An exposed protein surface that mixes hydrocarbon with charge poses an awkward problem: a binder has to cover the greasy parts without stripping water from charged groups and leaving them unpaired. The site on the nitrogenase related protein from Methanococcus was of this kind, with nonpolar, acidic and basic side chains spread over helix, strands and loops.

Target sequence: MKIAIPILDEKTVCSHFGKTPFFMIFEVNENNEIIGSKKVGNSPCHGAAHETEQGHGGQGPGSTVQTLLSEGVNAVVFVNMGQRSVNALASVVELYQTSLEDVDAVLKEVLSGNLTKLN

Starting nanobody (VHH): QLQLVESGGGLVQAGGSLRLSCTASGSAYRMGWFRQGPGKEREFVASINVYNGSTYYVDSVKGRFTISRDNAKNTLYLQMNSLKSEDTAVYYCAAERRILSEDFDHWGKGTRVTVSS

Predicted structure:
Amino acid sequence: MKIAIPILDEKTVCSHFGKTPFFMIFEVNENNEIIGSKKVGNSPCHGAAHETEQGHGGQGPGSTVQTLLSEGVNAVVFVNMGQRSVNALASVVELYQTSLEDVDAVLKEVLSGNLTKLN
Amino acid sequence: QLQLVESGGGLVQAGGSLRLSCTASGSAYRMGWFRQGPGKEREFVASINVYNGSTYYVDSVKGRFTISRDNAKNTLYLQMNSLKSEDTAVYYCAAERRILSEDFDHWGKGTRVTVSS
Repeated sequence: MKIAIPILDEKTVCSHFGKTPFFMIFEVNENNEIIGSKKVGNSPCHGAAHETEQGHGGQGPGSTVQTLLSEGVNAVVFVNMGQRSVNALASVVELYQTSLEDVDAVLKEVLSGNLTKLN
Repeated sequence: QLQLVESGGGLVQAGGSLRLSCTASGSAYRMGWFRQGPGKEREFVASINVYNGSTYYVDSVKGRFTISRDNAKNTLYLQMNSLKSEDTAVYYCAAERRILSEDFDHWGKGTRVTVSS
């Protein structure tokens, strides 16, 4: 199971899913053992000065969603997510909402089943 | 299945320094060092979170010992400075793979450190 968390750094959750500079991706087996982790960039490859909610710009829903799907993510934990991103992801990954800003705390809550599943 | 192999133990005079190494065969959530002195129970020394680098130390070693990790080599280190005779122990590398266990569940065989006065 691969769990993605939008991050500012390895300790700090980014509250803006579509604008997050990175994701931390944890791979966990059926016994809740960590078998891998990596930090991936959120494809801001176009360097756009402005982002529109309708575009496929660097931080738009399509670019971010494609990044996560290319990594084989099964679950996404987020603080805030735009409706277009929700619509794009809800049929293909598990979505969990949190108010926590600490990556370690979020990881533990998702694995213990303490987060609200949106879908 | 995770294998932990310690090295770097030996004899050192009080006030001296020693660096321990532990090579891991796979991923872990936390790694740490424990020690067992003669006639004593095994005690926690230091730990590091593998993905974010946060460290924790038992009070008796703060300022003298430094835990660190080389991600490329999958190797854990313990730099021990200002050694005291009470630091004499077998030092064990440990890892926590199960995130919710809140306990170290994999152990090395240990490396002996002797601090002479």

All structures and outcomes here came from computation, and none from experiment. Each mutant was made from the baseline, the best design up to that point, and compared with it. Numbering ran sequentially along each chain, following no antibody scheme.

## Mutant 1: Y29T

With Y29T, predicted binding weakened sharply. The binder's Tyr29 had hydrogen-bonded to target Asp104 and lain against both that residue and Lys108, whereas the mutant could not be placed reliably. Threonine kept a hydroxyl, but probably lacked the reach and broad surface of the ring.

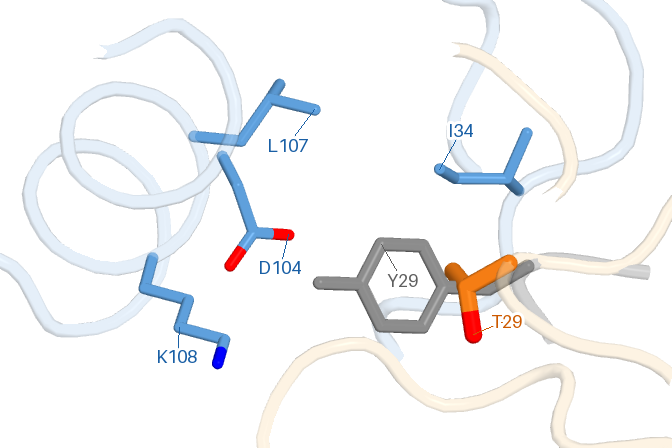
Y29T near target Ile34, Asp104, Leu107 and Lys108, with the old side chain in gray, the new one in orange and the target's residues in blue. Only one of the repeated predictions is pictured each time, with dashes for its possible hydrogen bonds; a bond that most other predictions lack is treated as absent in the text.

## Mutant 2: S54N

For this binder, S54N was predicted to be about neutral, and it was not kept. Ser54 had only grazed target Lys11, while asparagine formed a hydrogen bond to it. A bond to a flexible lysine may have done little more than replace bonds to water.

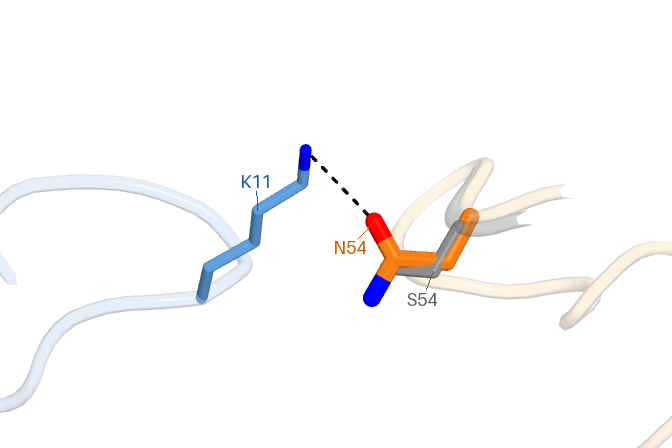
S54N beside target Lys11.

## Mutant 3: Y51L

Y51L yielded a binder expected to grip the target less firmly than the baseline. Both side chains rested on target Phe26, so no lost partner explained the decline. A flat aromatic ring perhaps fitted that phenylalanine better than branched leucine did.

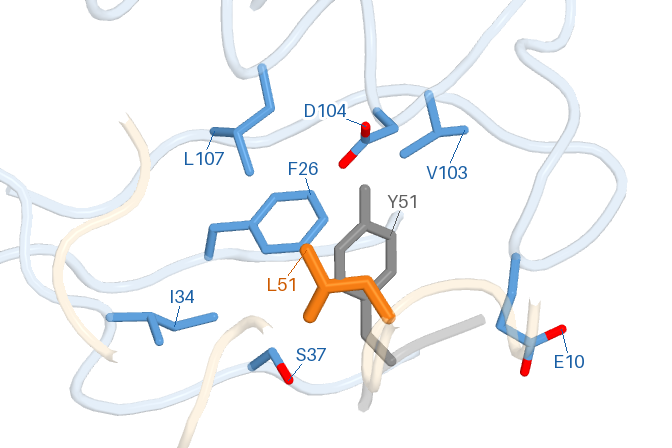
Y51L with target Phe26, Ile34, Val103 and Asp104.

## Mutant 4: A28V

With A28V, computed binding held roughly steady, and the baseline stayed. Alanine had brushed target Ile34, and valine made no lasting contact, so the added hydrocarbon apparently found nothing to cover.

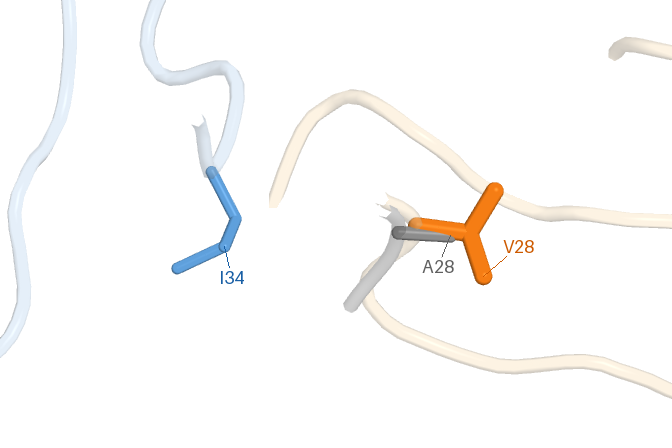
A28V near target Ile34.

## Mutant 5: Y29N

For this binder, Y29N severely hindered predicted binding. No dependable bound structure emerged once the tyrosine spanning target Asp104 and Lys108 was gone. Like threonine, asparagine could donate a hydrogen bond, which suggested that polarity without the ring was insufficient.

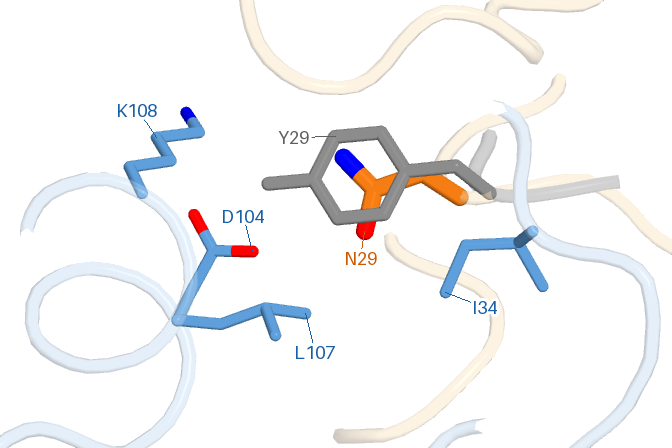
Y29N with target Ile34, Asp104, Leu107 and Lys108.

## Mutant 6: N52T and R98G

Together, N52T and R98G gave a far weaker modelled grip than the baseline's. Asn52 had sat against target Glu10 and Lys11, and Arg98 against target Glu33, but the mutant's placement was uncertain. Threonine's branching may have fitted poorly, or glycine may have loosened the binder's loop; the two effects could not be separated.

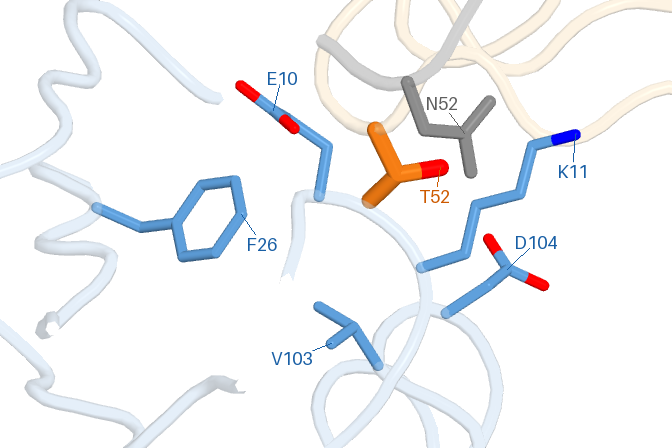
N52T near target Glu10, Lys11, Phe26 and Asp104.

## Mutant 7: N52S and L100F

With N52S and L100F, predicted binding fell steeply, and no convincing complex was found. Serine shortened the side chain that had met target Glu10 and Lys11. Phenylalanine put a rigid ring where Leu100 had fitted against target Lys108, Leu111 and Ser112. Lost contact, crowding or both could have been responsible.

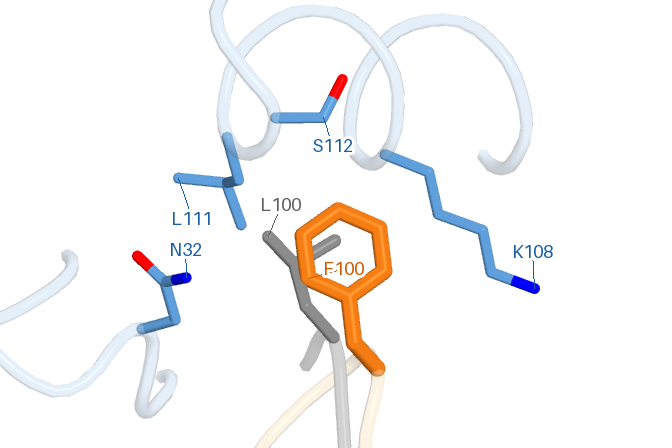
L100F among target Asn32, Lys108, Leu111 and Ser112.

## Mutant 8: N52R and I99A

For this binder, N52R with I99A was computed to hinder binding. Arg52 gave up asparagine's contact with target Glu10, but lay along target Lys11 and Asp104 and formed a salt bridge with target Asp102. The binder's two interface tyrosines, Tyr29 and Tyr51, also gained nonpolar contacts.

Ile99, however, had covered target Ile34, Leu107 and Leu111 and made a main-chain hydrogen bond with Asn32, whereas alanine merely skimmed Lys108 and Leu111. Losing that hydrophobic anchor plausibly outweighed the gains, although neither mutation was tested alone.

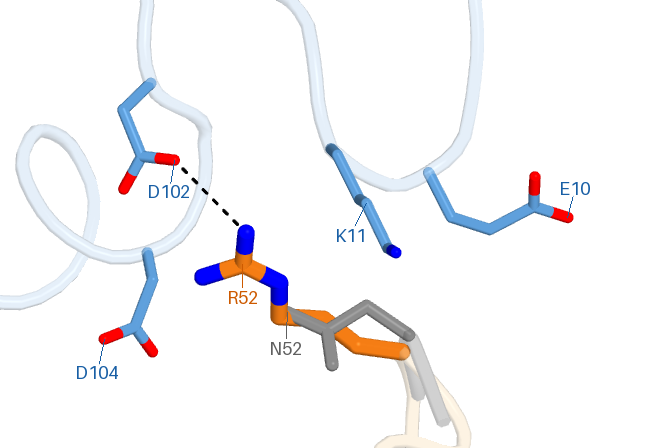
N52R with target Glu10, Lys11, Asp102 and Asp104.

## Mutant 9: S27L and Y51H

S27L and Y51H yielded a binder predicted to grip more firmly, and it replaced the starting design as the baseline. Ser27 had touched target Ile35 and hydrogen-bonded to its backbone; leucine instead settled against Ile34 and Gly36. His51 preserved the ring contact with target Phe26, reached Ile34 and hydrogen-bonded to Ser37.

Elsewhere, the binder's Tyr29 shifted from target Lys108 to Leu107, while that lysine met binder Ile99 and formed a salt bridge with binder Glu102. Better burial of target Ile34 may have helped, but the credit belonged to the pair.

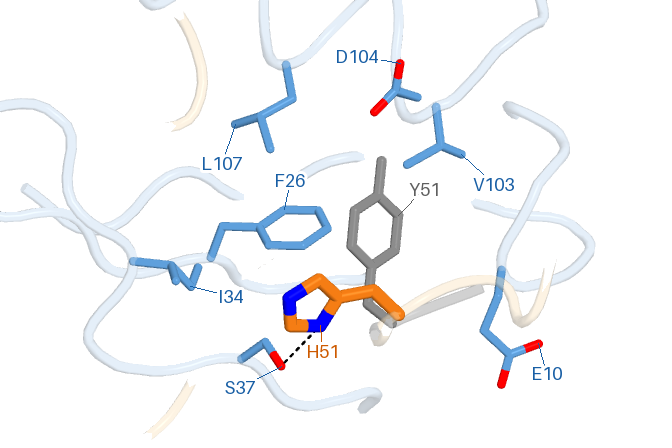
Y51H near target Phe26, Ile34, Ser37 and Asp104.

## Mutant 10: Y29N and H51Y

With Y29N and H51Y, modelled binding weakened greatly, leaving no trustworthy structure of the complex. Tyr29 had engaged target Asp104 and Leu107, and His51 had engaged target Phe26, Ile34 and Ser37. Because Y29N alone had been very damaging earlier, it was the likelier cause, and the result said little about position 51.

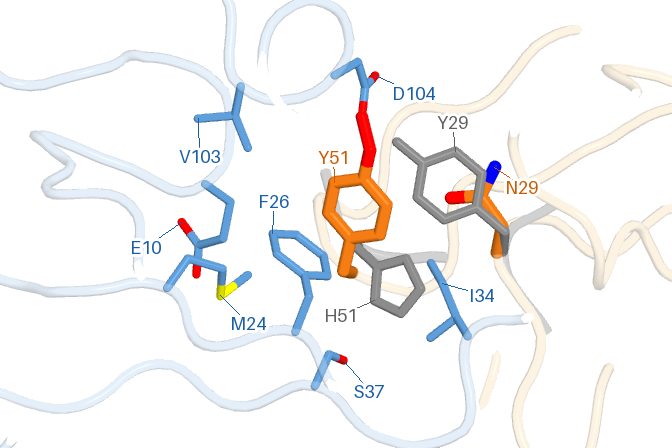
H51Y and Y29N with target Phe26, Ile34, Ser37 and Asp104.

## Mutant 11: N49R and E96T

For this binder, N49R with E96T helped predicted binding, and both entered the baseline. Asn49 had scarcely reached target Asp104, whereas the longer arginine lay against it and formed a salt bridge, despite approaching the positive charge of target Lys108. Binder His51 also gained contact and a hydrogen bond with Asp104. Binder Tyr29 moved back from Leu107 to Lys108, which lost its contacts with binder Ile99 and Glu102.

Stronger pairing with the aspartate was the natural explanation. Position 96 made no persistent contact before or after, but removing its negative charge could have contributed indirectly.

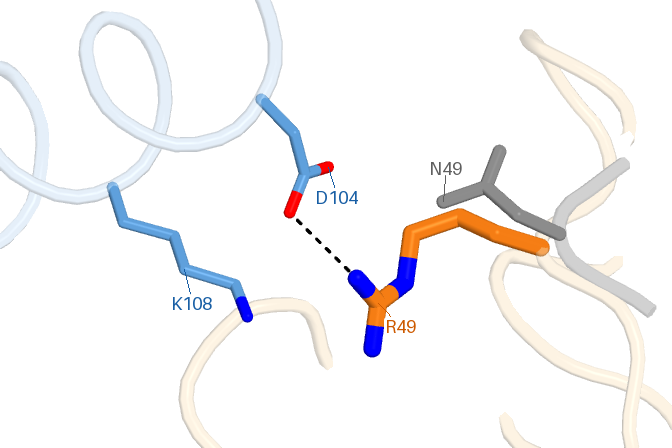
N49R beside target Asp104 and Lys108.

## Mutant 12: H51K and R98H

H51K and R98H produced a binder expected to hold the target far less firmly than the baseline, with no reliable bound arrangement. His51 had contacted target Phe26 and hydrogen-bonded to Asp104, while Arg98 had only lightly touched target Asn32 and Glu33. Exchanging the ring at 51 for a flexible, charged chain seemed the larger disturbance, though R98H could not be cleared.

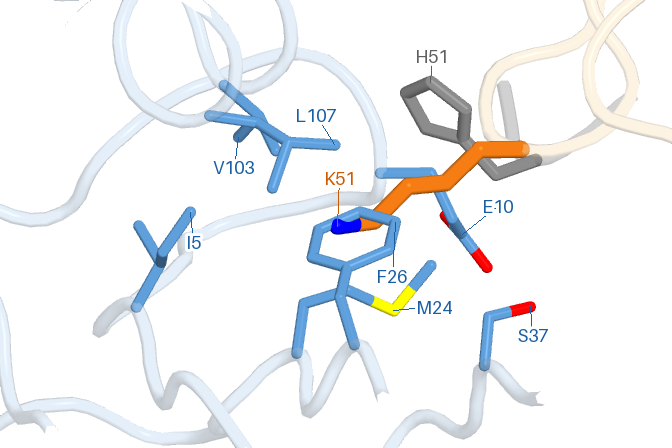
H51K laid onto the baseline's pose, near target Met24, Phe26, Ser37 and Val103.

## Mutant 13: H51Y

With H51Y, predicted binding improved, and this mutant became the baseline. Tyrosine retained histidine's contacts with target Phe26 and Asp104, extended to Met24 and Val103, and hydrogen-bonded to both the side chain and the backbone of Asp104. The binder's Tyr29 traded its packing against target Lys108 for a hydrogen bond.

The larger ring apparently filled the nonpolar patch more completely while supplying a well-placed hydroxyl. This single mutation also hinted that S27L had driven the gain in mutant 9, although the surroundings had since changed.

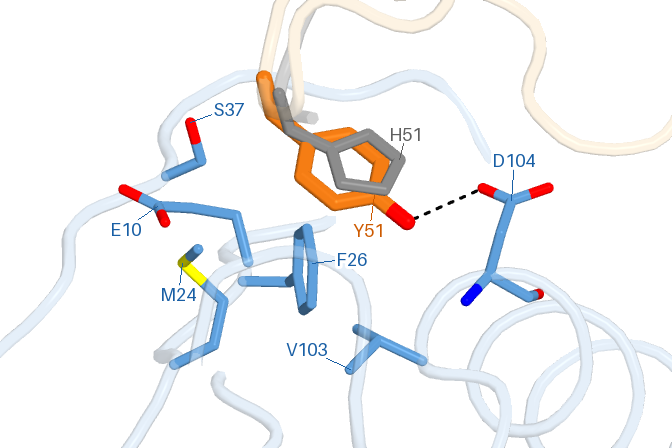
H51Y among target Met24, Phe26, Val103 and Asp104.

## Mutant 14: S54N and E102P

For this binder, S54N with E102P was predicted to hinder binding. Asn54 turned serine's faint touch on target Lys11 into close contact and a hydrogen bond, but binder Tyr29 lost its bond to target Lys108. Neither residue at binder position 102 steadily touched the target. Since S54N had been neutral in the starting design, proline was the suspect, perhaps through distortion of its loop.

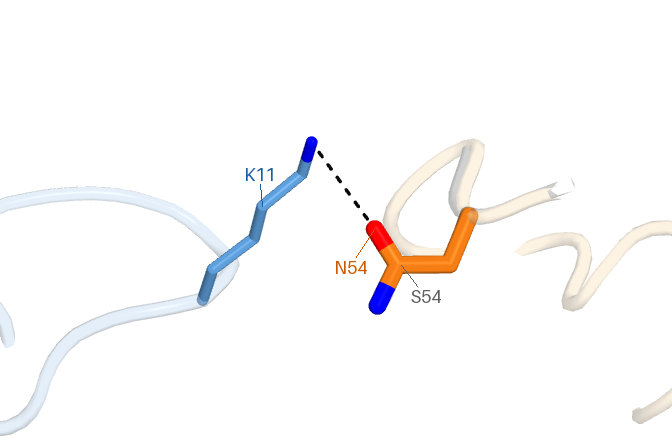
S54N next to target Lys11.

## Mutant 15: R49N and D103S

R49N and D103S gave a looser computed grip than the baseline's. Asparagine hardly reached target Asp104, and the salt bridge disappeared. Binder Tyr29 also lost its hydrogen bond to target Lys108, and binder Tyr51 its contact with target Val103. The binder's position 103 had no stable target partner in either form. Read alongside mutant 11, this supported a role for Arg49 without isolating it.

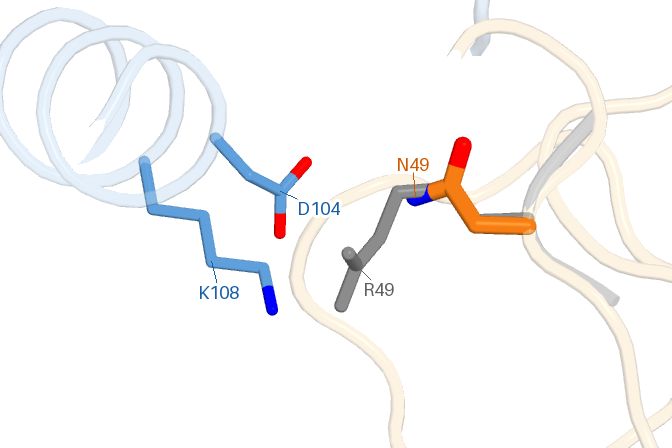
R49N near target Asp104 and Lys108.

## Mutant 16: Y29P and Y51V

With Y29P and Y51V, predicted binding dropped drastically, and the binder found no well-defined position. Both tyrosines had hydrogen-bonded to target Asp104, with Tyr29 also reaching target Ile34 and Lys108, and Tyr51 covering target Met24, Phe26 and Val103. Proline and valine offered neither aromatic surface nor hydroxyls, which probably dismantled the centre of the interface.

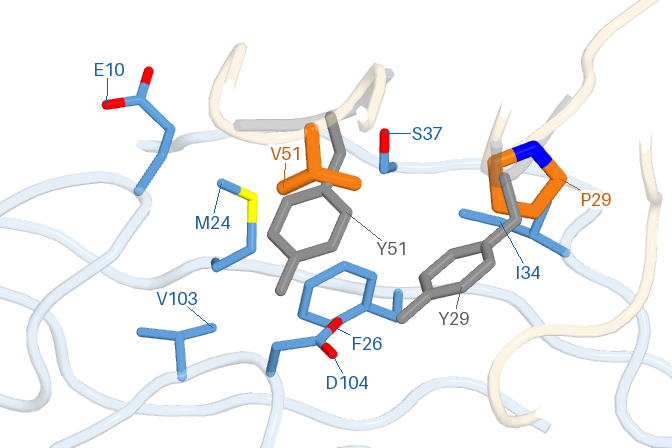
Y51V and Y29P laid onto the baseline's pose, near target Met24, Phe26, Ile34 and Asp104.

## The design and its site

The best design overall was mutant 13, which carried S27L, N49R and E96T, with position 51 returned to tyrosine. Its predicted binding was far better than that of the start, and its interface was modelled with confidence.

Final sequence: QLQLVESGGGLVQAGGSLRLSCTASGLAYRMGWFRQGPGKEREFVASIRVYNGSTYYVDSVKGRFTISRDNAKNTLYLQMNSLKSEDTAVYYCAATRRILSEDFDHWGKGTRVTVSS

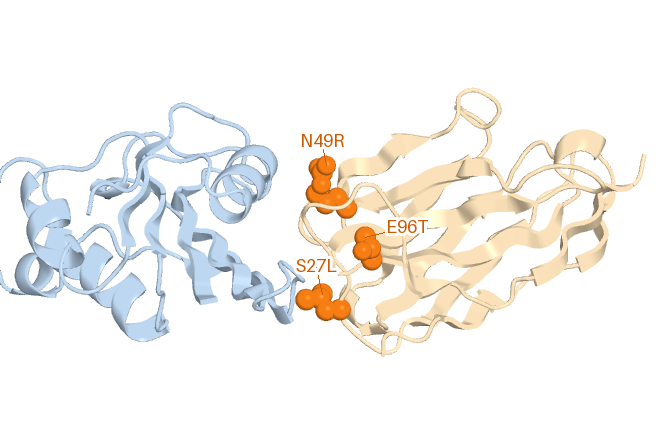
The whole final complex, with the target in pale blue, the binder in pale orange and the side chains that differ from the start as orange spheres.

The predictions favored a binder that surrounded target Asp104 with polar partners while covering the hydrocarbon nearby. Tyrosines at binder positions 29 and 51 did both jobs and had the clearest support, from single mutations. Paired mutations pointed to a long, positive side chain at 49 for the salt bridge, and to leucine at 27 against target Ile34, Ile35 and Gly36.

They also favored keeping aliphatic Ile99 and Leu100 against the target helix around Leu111, Asn52 beside target Glu10 and Lys11, and Arg98, though these were changed only in pairs. Binder Arg97, never varied, added a salt bridge to target Glu33 and a main-chain bond to Ile34. An extra hydrogen bond at 54 or extra bulk at 28 brought no clear predicted gain. The changes to avoid were small side chains at 29 and nonaromatic ones at 51 and, less certainly, shortening 99, enlarging 100 or placing proline at 102.